# Side-chain replacements in a nanobody directed at a putative transcriptional regulator

The surface covered by the binder in this study was formed mainly by helices and adjoining loops, with a small contribution from a strand. It belonged to a putative transcriptional regulator from Pseudomonadota, of which the sequence below may represent a single domain. The binder was a nanobody (VHH) of 121 residues. Nothing was tested at the bench: all structures and all effects on binding were computed.

Target sequence: MSTNEQIAALSRSEIDIGFVHPPLGTDERLDVRDYPAEDLIAVLPDDRQTHGVTLADIARHGLIMFPAAQGPALHAHIMDTFTKAGLDVQIVQEATRALTMLSLVSAGLGAALLPRSTQRLMFRGVRYAPITDVSLPAWPLAVITKRRPRPTIVDSVWKLLVQT

Starting nanobody: QVQLQESGGGLEQPGGSLRLSCATSGVDFSLVSIGWYRQAPGKQRELVATFNSGGITYYADFVEGRFTISRDNAKNTVYLQMNGLRPEDTAVYYCHAKIRLRGDDELHSYWGQGTQVTVSS

Residues were numbered sequentially along each chain, without an antibody numbering scheme. Each trial made one or more replacements in the current lead, the best design up to that point, and was compared with it.

## The nanobody's CDR loops

Trial 1 introduced V32K in CDR1, and the variant was predicted to associate with the target less readily than the current lead, the starting design. The replacement exchanged a short, branched hydrophobic side chain for a long, positively charged one. Neither design settled into a reliable position on the target, so no contact could account for the difference. The valine was retained.

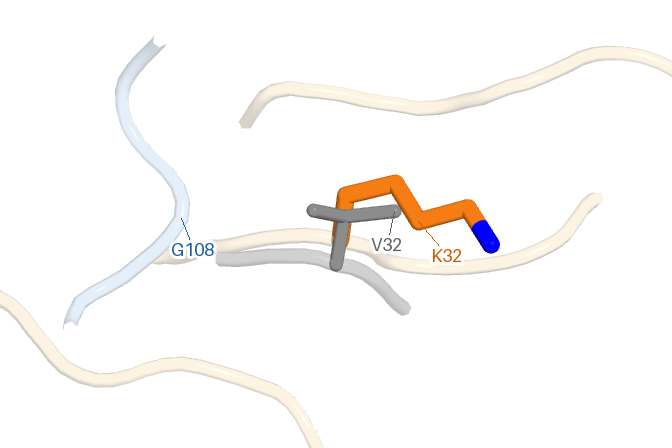
Close-up of V32K near target Gly108, with the old side chain in gray, the new one in orange and target residues in blue. Here and below, any dashes link polar atoms that lie close in one sampled model; the discussion ignores those that don't recur across predictions.

Trial 2 combined F51I + K98L, which weakened predicted affinity. Binder position 51, in CDR2, lost an aromatic ring, while position 98, in CDR3, lost a charged group able to donate hydrogen bonds. The binding mode remained uncertain, and the effects of the two replacements could not be separated. Neither was kept.

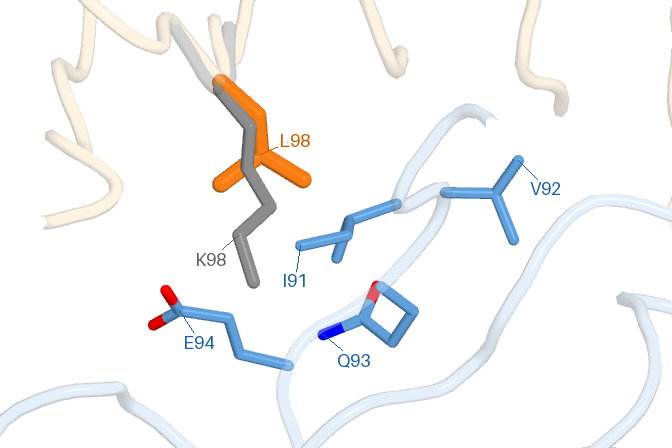
Close-up of K98L with target Ile91, Val92, Gln93 and Glu94, the old binder being laid onto the new pose.

In trial 3, the affinity of the S33G variant was estimated to be lower than that of the current lead. Glycine removed a hydroxyl from CDR1 and would be expected to make the backbone more flexible. Either change might have been costly, but without a dependable model of the complex the cause stayed open. The serine was retained.

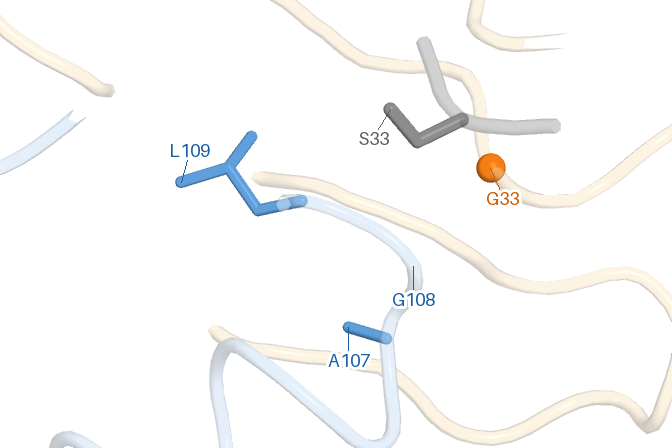
Close-up of S33G with target Ala107, Gly108 and Leu109.

Trial 4 introduced D104S in CDR3, and the modelled grip on the target tightened greatly. The nanobody now adopted a defined position, yet its Ser104 made no consistent contact with the target, so direct contacts did not explain the gain. Removing a negative charge from the acidic run of binder Asp104, Asp105 and Glu106 may have changed the shape that the loop preferred. The D104S variant became the current lead.

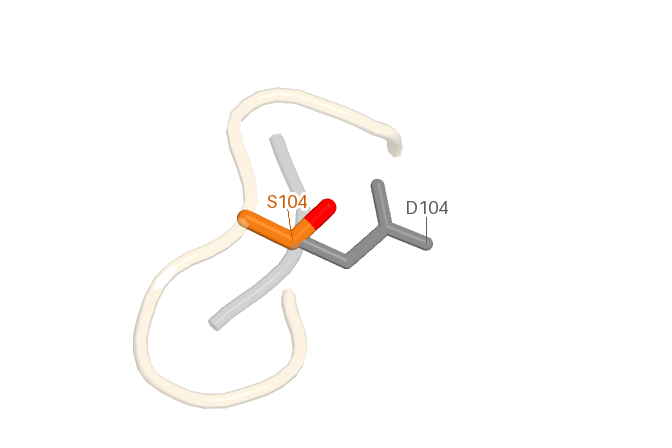
Close-up of D104S, with no target residue near enough to be drawn.

## Around target His61 and Gly108

In trial 5, K98F + R100K was predicted to lower affinity sharply. In the current lead, binder Lys98 donated hydrogen bonds to the backbone of target His61 and Leu109, which a phenylalanine side chain cannot do. Binder Arg100, also in CDR3, lay near the similarly charged target Arg48, and lysine preserved that positive charge. The variant had no reliable binding mode. Loss of the Lys98 amino group was a plausible cause, although it was not tested alone, and both replacements were discarded.

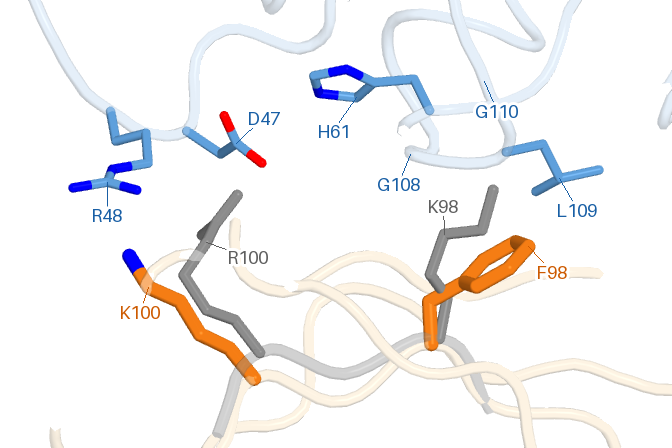
Close-up of K98F + R100K with target Asp47, Arg48, His61, Gly108, Leu109 and Gly110, the variant being laid onto the earlier design's pose.

Trial 6 introduced S33L, giving a variant expected to associate far less readily than the current lead. Binder Ser33 had rested against target Gly108, whose lack of a side chain allows a partner to approach the backbone closely. With leucine, the nanobody could no longer be placed with confidence, suggesting that there was too little room for it. The replacement was dropped.

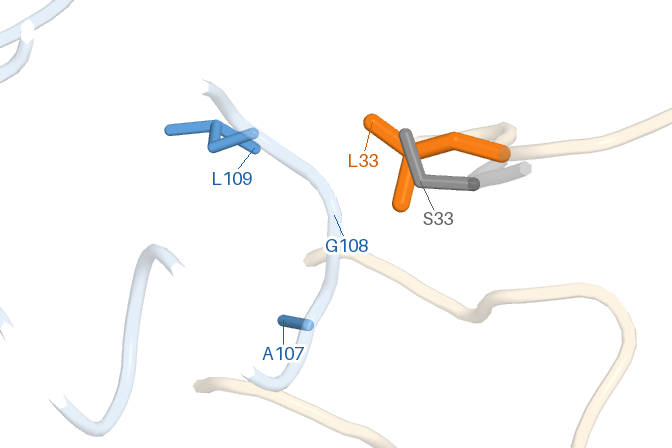
Close-up of S33L with target Ala107, Gly108 and Leu109.

In trial 7, S33I greatly weakened predicted affinity. Isoleucine put a branched hydrocarbon where binder Ser33 had met target Gly108, and the defined binding mode was again lost. Bulk alone did not cover all the results here, since glycine had also fared worse, albeit in the starting design. The position appeared to suit a side chain that was both small and polar, and Ser33 stayed.

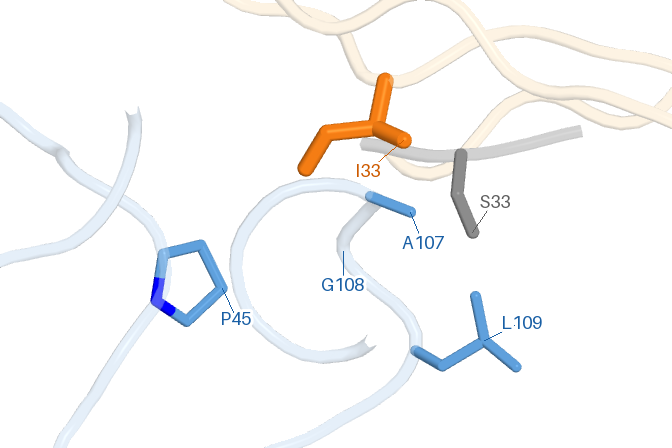
Close-up of S33I with target Pro45, Ala107, Gly108 and Leu109.

## The helical surfaces of the target

In trial 8, the affinity of the T50N + Y58R variant was estimated to be far lower than that of the current lead. Both positions lay in CDR2, where Thr50 had touched target Leu109 and Tyr58 had lain across the helical target residues Thr100, Ser103 and Leu104. The replacements offered a more polar amide and a flexible, charged side chain to a partly hydrophobic, uncharged surface. Either mismatch might have explained why no dependable binding mode remained, and neither replacement was kept.

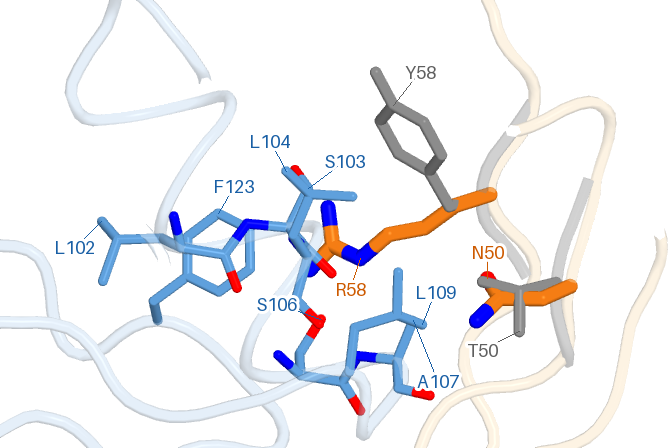
Close-up of T50N + Y58R with target Leu102, Ser103, Leu104, Ser106, Ala107, Leu109 and Phe123, the variant being laid onto the earlier design's pose.

Trial 9 introduced L107F in CDR3, and the computed grip tightened. Binder Leu107 had contacted target His61 alone, whereas phenylalanine reached both His61 and Arg60. Binder Asp105 also came to rest against Arg60. A flat aromatic ring can pack well against histidine and arginine side chains, and the broader contact probably underlay the gain. The current lead now carried D104S + L107F.

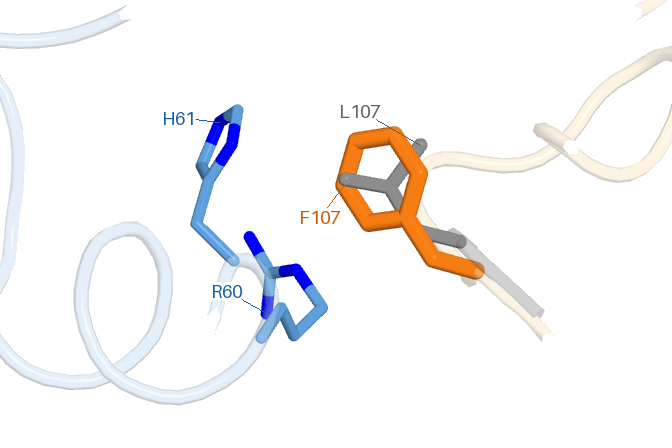
Close-up of L107F with target Arg60 and His61.

In trial 10, Y58L was predicted to lower affinity substantially. The nanobody lost its defined position along with the tyrosine that had covered target Thr100, Ser103 and Leu104. Because leucine is itself hydrophobic, a nonpolar side chain was evidently not enough. Together with trial 8, this suggested a need for the broad ring of tyrosine, and possibly its hydroxyl. Tyr58 was retained.

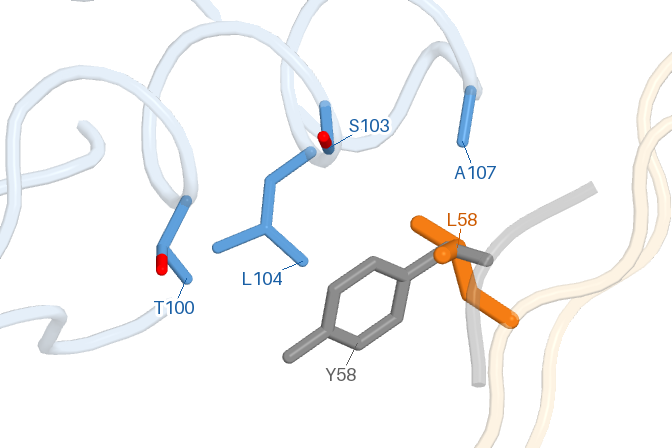
Close-up of Y58L with target Thr100, Ser103, Leu104 and Ala107.

Trial 11 combined L31I + I56K, and the variant was modelled as associating much less readily than the current lead. Binder position 31, in CDR1, had no persistent target contact with either side chain. In CDR2, Ile56 had packed against target Ser106, whereas lysine only grazed Ser106, Ala107 and Arg124. Contacts from binder Leu47 to target Leu109 and from binder Asp105 to target Arg60 also disappeared. Poorer packing and a positive charge near Arg124 were plausible causes, but an indirect effect of L31I could not be excluded. The pair was discarded.

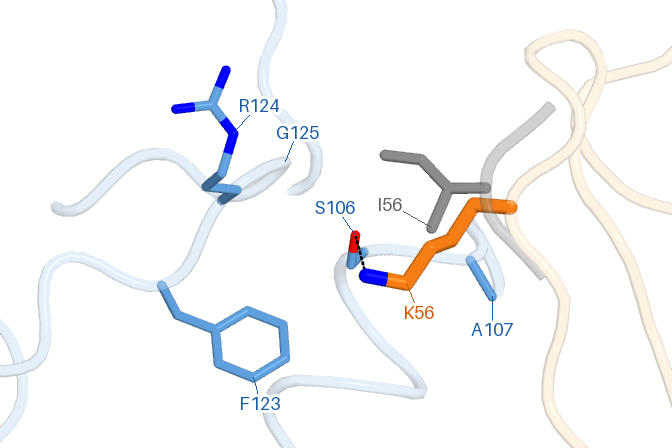
Close-up of I56K with target Ser106, Ala107, Phe123, Arg124 and Gly125.

## Around target Leu109, Arg60 and Ala107

In trial 12, T50S weakened predicted affinity. The binder's serine still touched target Leu109, but framework Leu47 no longer did, and binder Lys98 lost its hydrogen bond to the Leu109 backbone. The threonine methyl group, the only difference between the two side chains, may have helped to seat this part of the interface. Thr50 was retained.

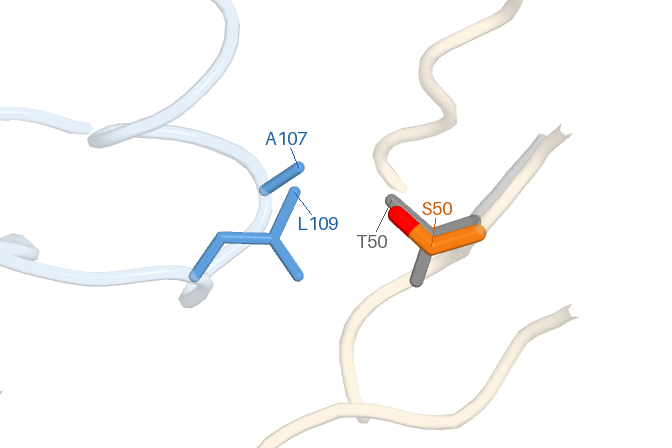
Close-up of T50S with target Ala107 and Leu109.

In trial 13, the affinity of the T50W variant was estimated to be far below that of the current lead. A large indole replaced the compact side chain beside target Leu109, and no reliable binding mode was found. Tryptophan probably did not fit. With serine also disfavored, and asparagine part of an unfavorable pair, the size and shape of threonine appeared well matched to this site, and it was kept.

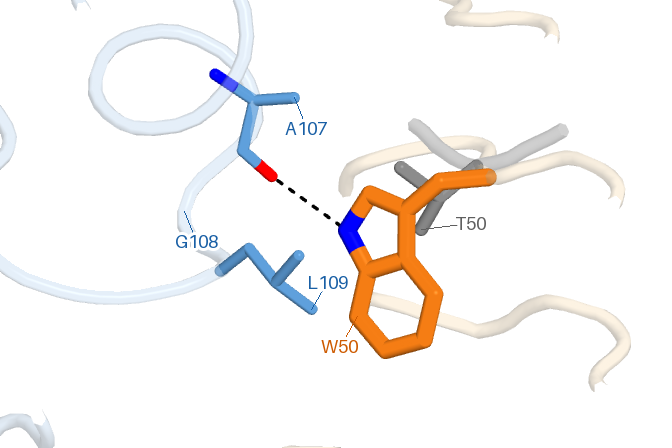
Close-up of T50W with target Ala107, Gly108 and Leu109.

Trial 14 introduced E106L in CDR3, and the predicted grip loosened greatly. Both glutamate and leucine made only glancing contact with target Arg60, so the contacts did not explain the loss. The binder's glutamate may have provided a longer-range attraction to the arginine or supported the loop's conformation. Glu106 stayed in place.

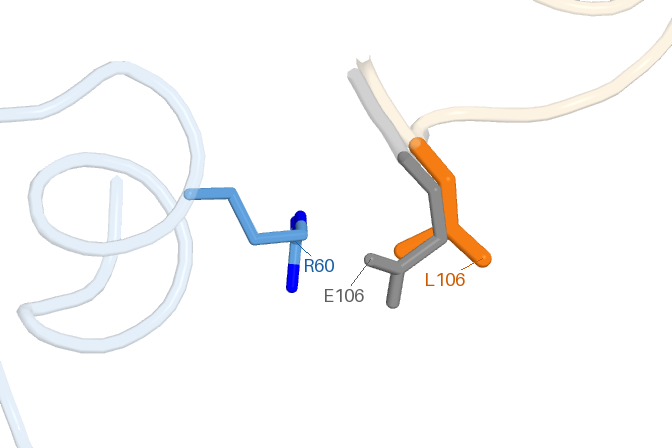
Close-up of E106L with target Arg60.

In trial 15, V32K + F51M was predicted to raise affinity substantially. Binder Val32 had packed against target Gly108, whereas lysine only brushed Ala107 and Gly108. Binder Met51, like the phenylalanine before it, made marginal contact with target Ala107. The gains appeared at neighboring binder residues: Ser33 formed a hydrogen bond to the Ala107 backbone, and Asn52 formed a backbone-to-backbone hydrogen bond with the same residue. Binder Asp105 exchanged its packing against target Arg60 for a hydrogen bond from its own backbone, while binder Leu47 and Thr50 lost their contacts with target Leu109.

These changes suggested a slight reseating of CDR1 and CDR2 that favored hydrogen bonding. V32K alone had been unfavorable in the starting design, and F51M was never tested alone, so neither could be credited individually. Both were carried forward.

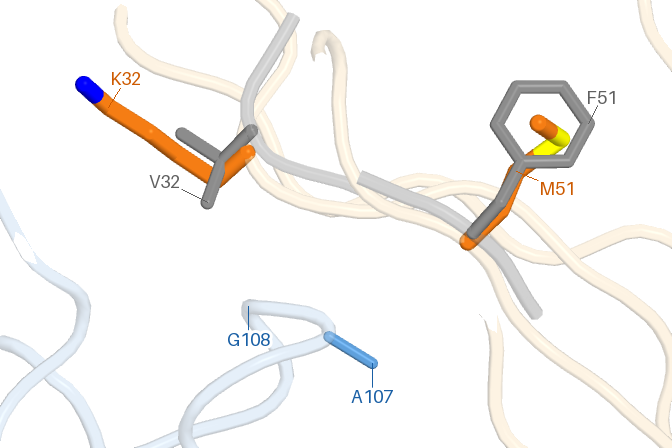
Close-up of V32K + F51M with target Ala107 and Gly108.

## The assembled interface

The best design overall carried V32K + F51M + D104S + L107F. It was predicted to bind far better than the starting nanobody, through a confidently modelled interface.

Final nanobody: QVQLQESGGGLEQPGGSLRLSCATSGVDFSLKSIGWYRQAPGKQRELVATMNSGGITYYADFVEGRFTISRDNAKNTVYLQMNGLRPEDTAVYYCHAKIRLRGSDEFHSYWGQGTQVTVSS

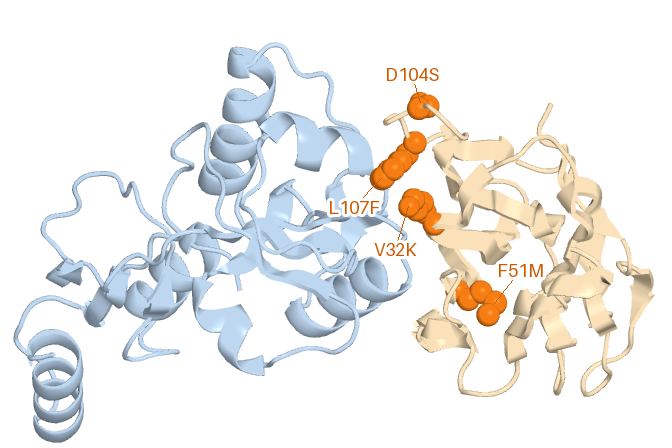
The whole final complex, with the target in pale blue, the binder in pale orange and side chains that differ from the start as orange spheres.

The predictions favored a binder that hydrogen-bonded to the target's exposed backbone. A small, polar Ser33 bonded to target Ala107 and fitted against Gly108, Asn52 bonded to target Ser106 and Ala107, and the long donor side chain of Lys98 reached target His61 and Leu109. Packing came from the aromatic Tyr58 on target Thr100, Ser103 and Leu104, the aromatic Phe107 on target His61, and the aliphatic Ile56 and Leu47 on target Ser106 and Gln93, respectively. The backbone of binder Asp105 added a hydrogen bond to target Arg60.

Binder residues with little or no direct contact in the final model also mattered: the predictions preferred Ser104, Glu106, Thr50 and the pairing of Lys32 with Met51. They disfavored glycine or bulky hydrophobic side chains at binder position 33, serine or tryptophan at 50, loss of the ring at 58 and leucine at 106. On the weaker evidence of paired replacements, they also argued against lysine at 56 and hydrophobic residues at 98.